Biochemist: The target is actin-related protein 2/3 complex subunit 5 from Cryptophyceae: MPSEDEQHRVAIQAREKQVLQLLSRPSAALKAALTDPPYSAKSPDVRKSSMKVVVKAIQGVQEKEIAGVIDELSGEEQDVLMKYLYRGLEEVEACNSLLKWHAILTEKAGVGCIMRVLADRNKL

The starting binder is a nanobody, numbered sequentially: QVQLVESGGGLVQAGDSLRLSCAASGRTSRIKSMAWFRQAPGKEREFVAAINLVWEVPYYADSVRGRFTISKDNAKNTVNLRMNSLKSEDTAIYYCAASPDVLLFNPNELEEYNYWGQGTQVTVSS

In silico complex, binder last:
Amino acid sequence: MPSEDEQHRVAIQAREKQVLQLLSRPSAALKAALTDPPYSAKSPDVRKSSMKVVVKAIQGVQEKEIAGVIDELSGEEQDVLMKYLYRGLEEVEACNSLLKWHAILTEKAGVGCIMRVLADRNKL
Amino acid sequence: QVQLVESGGGLVQAGDSLRLSCAASGRTSRIKSMAWFRQAPGKEREFVAAINLVWEVPYYADSVRGRFTISKDNAKNTVNLRMNSLKSEDTAIYYCAASPDVLLFNPNELEEYNYWGQGTQVTVSS
Repeated sequence: MPSEDEQHRVAIQAREKQVLQLLSRPSAALKAALTDPPYSAKSPDVRKSSMKVVVKAIQGVQEKEIAGVIDELSGEEQDVLMKYLYRGLEEVEACNSLLKWHAILTEKAGVGCIMRVLADRNKL
Repeated sequence: QVQLVESGGGLVQAGDSLRLSCAASGRTSRIKSMAWFRQAPGKEREFVAAINLVWEVPYYADSVRGRFTISKDNAKNTVNLRMNSLKSEDTAIYYCAASPDVLLFNPNELEEYNYWGQGTQVTVSS
């Protein structure tokens, strides 16, 4: 039986393929990227691979489009996105793009999203 | 304070491949993304490809997607552009550009980049 990390690697590769096919539809690409977050992954490379898929989905989304993309996400998807934004901001301090995504997501989802993400045992 | 030097340009036949390199020197710790632009005679400088140096995620202009590959050289602050299936329309001066920001809203816009190389000529003959 493949390890949980190996199962995650396979799932992330499939997700990447979906995201790349959906780039002309940014909301759909991001929803696909946020699917099945690898909370149980032990390996940093698996978690980094998951983050790279999210980066592929959000790069090229113009600043003026961010709000509309977030509006198409469910509350659960918004919480997952917030987890990835915190992960990215830990890897690259003061990234202007990620700070803007974070600010707009906070305005739309409320501080409750932040509180849920910080309290959640499932980390990314 | 940051210098970018392109290399690898030249004259090739349509259908050939060519590899460009951009080496960054100076205060290179400030560079978080790099890109290639090109300018054909009588035209505006246009975007070709970009890559962030943290996640190594590339971004391509539609006109080169599938034919060109941008990549980071892990050994140094060097970015390569591998150009396959070259066409006469690819004839241009190719410029390397760099930004202190890892993720750009508009990676295809000139104003997103703070540092520029002098360019290298690529000529594709039919």

Structural biologist: All the structures and outcomes here are computed predictions, untested by experiment.

Biochemist: How does F105R, in the binder's CDR3, alter the interaction?

Structural biologist: The predicted interaction is greatly diminished. Phe105 rests against the target's Glu63, Ile66, Ser97 and Lys100, and with arginine no reliable binding pose emerges. Despite the nearby glutamate, this patch seems to prefer a nonpolar ring.

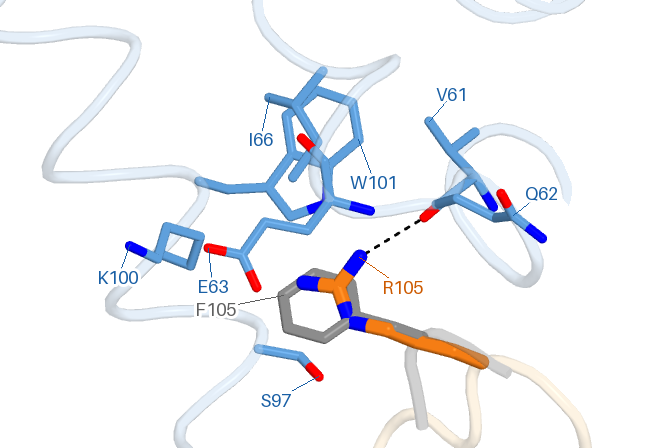
F105R beside target Glu63, Ile66, Ser97 and Lys100, with the old side chain gray, the new one orange and target residues blue. The close-ups each come from a single predicted structure, whose polar contacts are dashed; a bond that most other predictions lack is treated as absent in the text.

Biochemist: Tighter or looser binding after Y59D, in CDR2?

Structural biologist: Neither, really, as modelled. Tyr59 leans on target Gln59, while aspartate only grazes it, so that packing appears to matter little. The starting design remains the current lead.

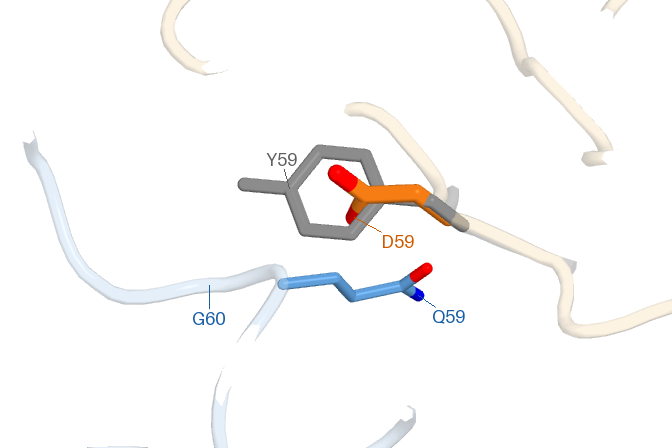
Y59D beside target Gln59 and Gly60.

Biochemist: If we make W55V, in CDR2, do we lose affinity?

Structural biologist: Yes, predicted affinity falls sharply. Trp55 lies against target Met51, Lys52, Val55, Gly88 and Val92 and hydrogen-bonds to Glu91. Valine gives no credible complex, probably because it is too small to span that surface.

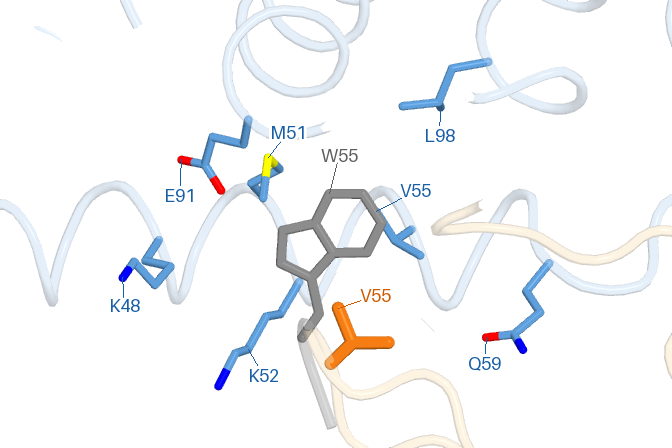
W55V among target Met51, Lys52, Val55 and Glu91.

Biochemist: Is W55L enhancing, neutral or detrimental for affinity?

Structural biologist: Strongly detrimental in the prediction, with no dependable pose. Leucine is larger than valine but still lacks tryptophan's flat ring and hydrogen-bond donor, which suggests hydrophobicity alone is insufficient.

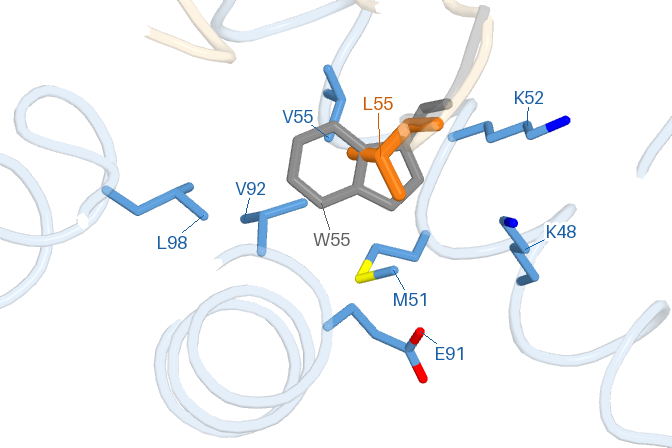
W55L among target Met51, Val55, Glu91 and Val92.

Biochemist: What does D101E/L103D/F105L, all in CDR3, do to the interaction?

Structural biologist: It greatly diminishes the modelled interaction, leaving the binder's placement uncertain. Asp101 only brushes target Asn96, but Leu103 sits against target Ile58, Gln59, Ser97 and Leu98. Putting a charge there could be costly, as could losing the binder's Phe105 ring; the effects can't be separated.

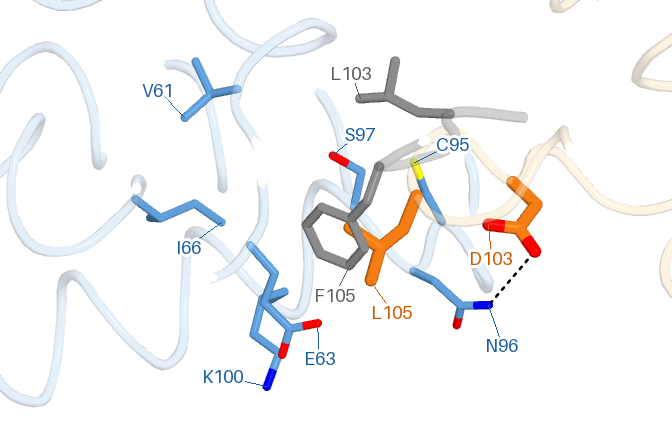
F105L and L103D near target Glu63, Ile66, Ser97 and Lys100.

Biochemist: Tighter or looser with V57H, in CDR2?

Structural biologist: Much looser, by prediction. Histidine keeps valine's contacts with target Lys52, Val55 and Lys56 and adds a hydrogen bond to the Lys52 backbone. However, binder Pro58 loses its backbone hydrogen bond to target Gln59, and binder Leu103 leaves target Leu98 as binder Leu104 moves in. The bulkier ring may shift how both loops sit.

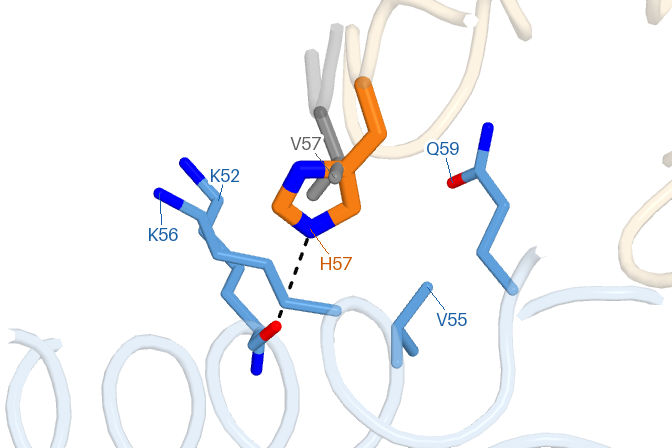
V57H beside target Lys52, Val55, Lys56 and Gln59.

Biochemist: Do we lose affinity with W55F?

Structural biologist: Yes, predicted affinity falls, though less than with valine or leucine. Phenylalanine contacts target Met51, Val55, Glu91 and Val92 but cannot hydrogen-bond to Glu91. New contacts from binder Asp101 to target Asn96 and binder Phe105 to target Gln62 apparently don't compensate.

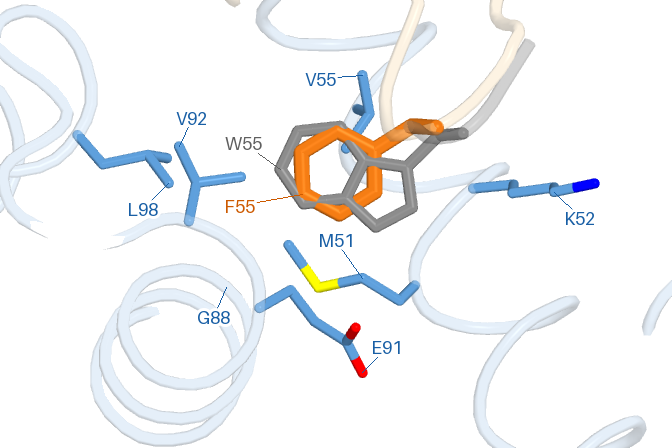
W55F among target Met51, Val55, Glu91 and Val92.

Biochemist: How would you classify W55Y/L104Q/N106G: enhancing, neutral or detrimental?

Structural biologist: Severely detrimental to computed affinity, with no convincing pose. In CDR3, Leu104 and Asn106 only skim target Gly60 and Gln62, respectively. The single swaps make the loss of binder Trp55 a likely cause, though the other changes may contribute.

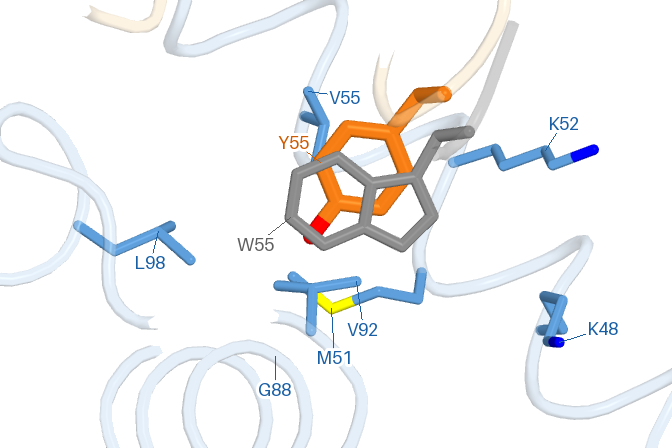
W55Y among target Met51, Val55, Gly88 and Val92.

Biochemist: How does V54I/P58L/V102W change the interaction?

Structural biologist: The predicted interaction is far weaker, and no trustworthy arrangement appears. Val54 in CDR2 and Val102 in CDR3 both touch target Val92, with Val102 also reaching target Cys95, while Pro58 bonds to target Gln59. Larger side chains might crowd these spots, but no swap is isolated.

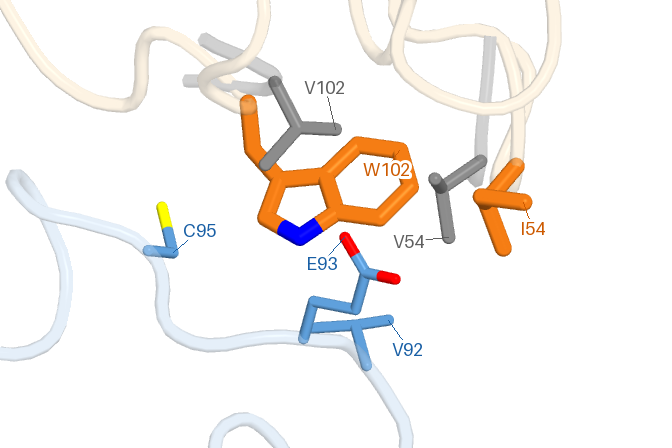
V102W and V54I near target Val92, Glu93 and Cys95.

Biochemist: Tighter or looser after S33T/D101E/E109L?

Structural biologist: Tighter, as modelled, and this variant becomes the current lead. Positions 33 in CDR1 and 109 in CDR3 make no lasting target contact before or after, and Glu101 grazes target Asn96 just as aspartate does. Elsewhere, binder Trp55 gains contact with target Leu98 while binder Leu103 loses it, binder Leu104 meets target Ile58, and binder Val102 gains a backbone hydrogen bond to target Ser97. The benefit may be indirect, through loop positioning, and no single swap can be credited.

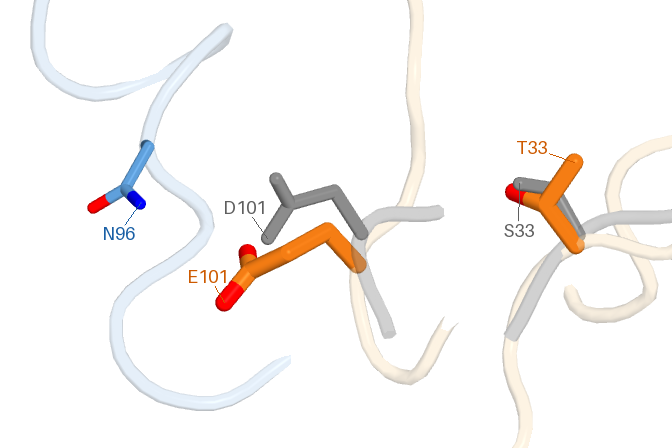
D101E and S33T, with target Asn96.

Biochemist: If we make W55F on this new lead, do we lose affinity?

Structural biologist: Yes, expected affinity falls again. Phenylalanine touches the same target residues as tryptophan here but lacks the hydrogen bond to Glu91. Binder Val102 and Leu104 also lose backbone bonds to target Ser97, although binder Glu56 gains a salt bridge with target Lys48. Both backgrounds point to a role for tryptophan's ring NH.

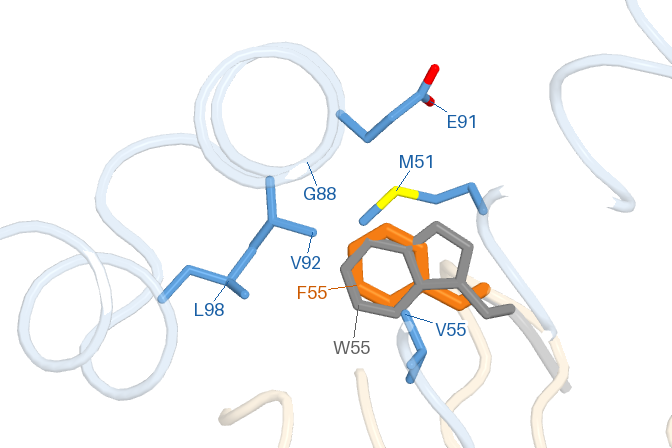
W55F among target Met51, Gly88, Glu91 and Leu98.

Biochemist: Enhancing, neutral or detrimental for N52R/E56Y/L103M?

Structural biologist: Highly detrimental, with no well-defined complex predicted. In the current lead these residues make only glancing contacts: Asn52 with target Val55 and Gln59, Glu56 with target Lys52, and Leu103 with target Gln59 and Ser97. Those contacts don't explain so large a drop.

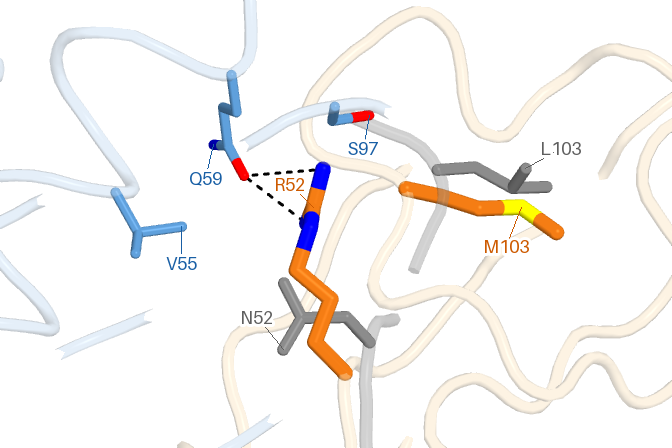
N52R and L103M near target Val55, Gln59 and Ser97.

Biochemist: How does P58G, in CDR2, alter the interaction?

Structural biologist: The predicted interaction is enhanced, so the swap joins S33T/D101E/E109L in the current lead. Glycine keeps proline's backbone hydrogen bond to target Gln59, while binder Val102 loses its bond to target Ser97. The contacts don't account for the gain; perhaps glycine lets the loop relax.

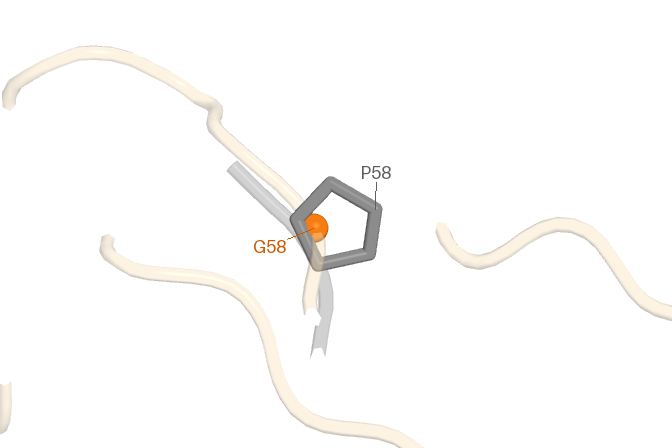
P58G, with no target residue close enough to be drawn.

Biochemist: Is binding tighter or looser with V57E?

Structural biologist: Far looser, in the prediction. Glutamate still touches target Lys52 and Val55 and forms a salt bridge with Lys56, but it approaches the like charge of target Glu16. Binder Gly58 loses its bond to target Gln59, and binder Phe105 comes off target Ile66. These costs seem to outweigh the salt bridge.

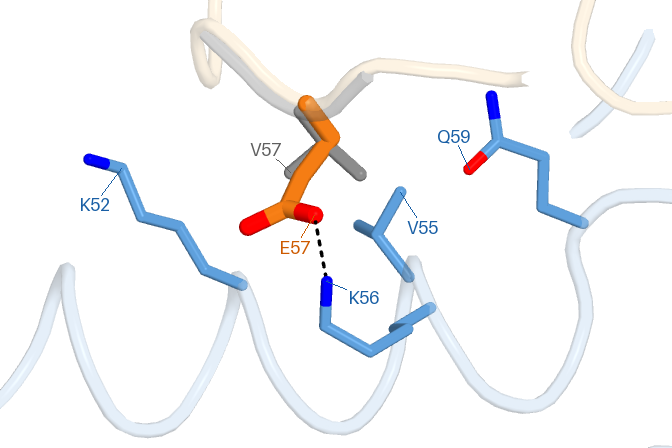
V57E beside target Lys52, Val55, Lys56 and Gln59.

Biochemist: Does K32Y/G58E/P100G cost us affinity?

Structural biologist: Yes, computed affinity falls. Tyr32 in CDR1 gains contact with target Val92, Glu58 keeps the backbone bond to target Gln59, and position 100 in CDR3 still makes no stable contact. Binder Val54 and Glu101 even add hydrogen bonds to target Lys48 and Asn96. The contacts leave the loss unexplained, though replacing a glycine and a proline could alter loop flexibility.

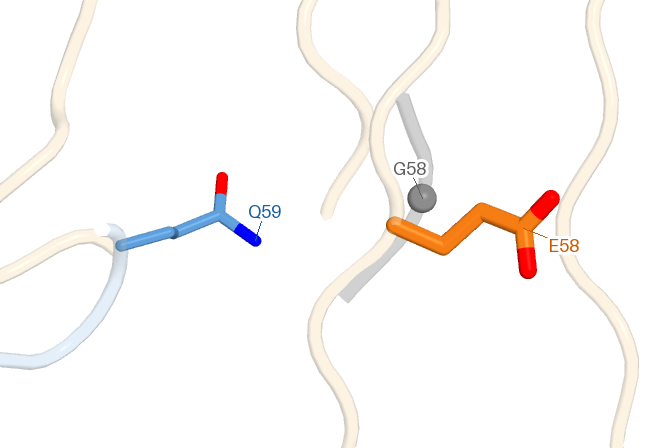
G58E beside target Gln59.

Biochemist: Would you call V54I/V57P/F105V enhancing, neutral or detrimental?

Structural biologist: Very detrimental to predicted binding, with no reliable pose. Val54 normally meets target Val92, Val57 lies along the target helix carrying Lys52, and Phe105 covers the patch around target Ile66 while making a backbone bond to Gln62. Losing the ring or constraining CDR2 with proline could each be responsible.

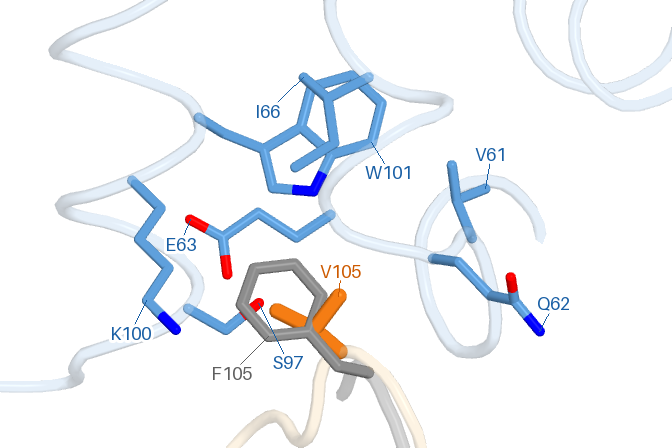
F105V near target Gln62, Glu63, Ile66 and Lys100.

Biochemist: What does V57I do to the interaction?

Structural biologist: The modelled interaction is diminished. Like valine, isoleucine touches target Lys52, Val55 and Lys56, but its neighbours shift. Binder Val54 gains a backbone bond to target Lys48, binder Trp55 trades target Gly88 for Lys52, and binder Gly58 and Phe105 lose their backbone bonds to target Gln59 and Gln62. Even one extra carbon seems hard to accommodate.

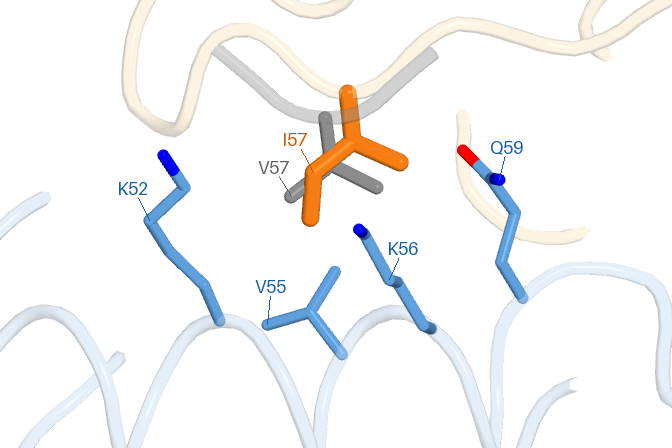
V57I beside target Lys52, Val55, Lys56 and Gln59.

Biochemist: Tighter or looser after V54A/G58S/N106I?

Structural biologist: Much looser, as computed. Ala54 scarcely reaches target Val92, and Ser58 lacks the bond to target Gln59. Ile106 exchanges asparagine's hydrogen bond to target Gln62 for packing against Gly60 and Gln62 and a backbone bond with Gln59. Binder Leu104 and Phe105 also lose backbone bonds to target Gly60 and Gln62, so the damage may be spread across both loops.

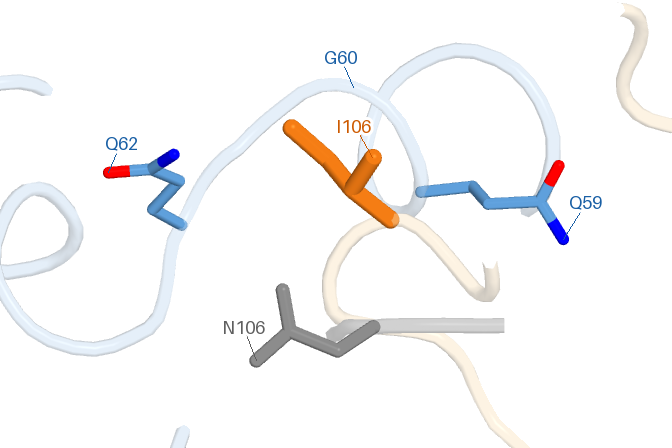
N106I beside target Gln59, Gly60 and Gln62.

Biochemist: Which design comes out best overall?

Structural biologist: The one carrying S33T/P58G/D101E/E109L. It is predicted to bind better than the start, with moderate confidence in its interface: QVQLVESGGGLVQAGDSLRLSCAASGRTSRIKTMAWFRQAPGKEREFVAAINLVWEVGYYADSVRGRFTISKDNAKNTVNLRMNSLKSEDTAIYYCAASPEVLLFNPNLLEEYNYWGQGTQVTVSS

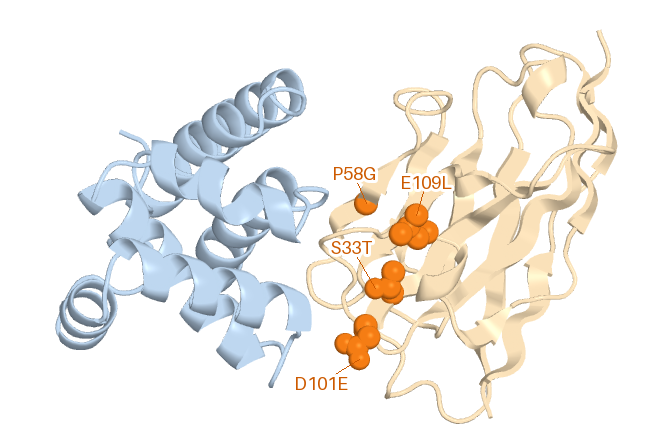
The final complex, with the target pale blue, the binder pale orange and side chains that differ from the start as orange spheres.

Biochemist: So what does this target want from a binder?

Structural biologist: The predictions favor an aromatic anchor in each of CDR2 and CDR3. Tryptophan at 55 covers target Met51, Val55, Gly88, Val92 and Leu98 and hydrogen-bonds to Glu91. Phenylalanine at 105 lies against target Gln62, Glu63, Ile66, Ser97 and Lys100, although only the arginine swap tests that position alone.

They also favor a compact valine at 57, where histidine, glutamate and isoleucine each cost the neighbouring backbone bond to target Gln59. Glycine is preferred to proline at 58, while position 59 tolerates aspartate. Binder Val54, Val102 and Leu104 supply nonpolar packing, and Asn106 bonds to target Gln62, but these positions change only in combinations, so their preferences are less certain. S33T/D101E/E109L is likewise favored only as a set.

The models argue against shrinking the anchors, putting a charge at 57 or 105, or adding bulk at 57. They also warn against trusting a new contact that comes at the expense of the backbone hydrogen bonds to the target's Gln59 to Gln62 loop.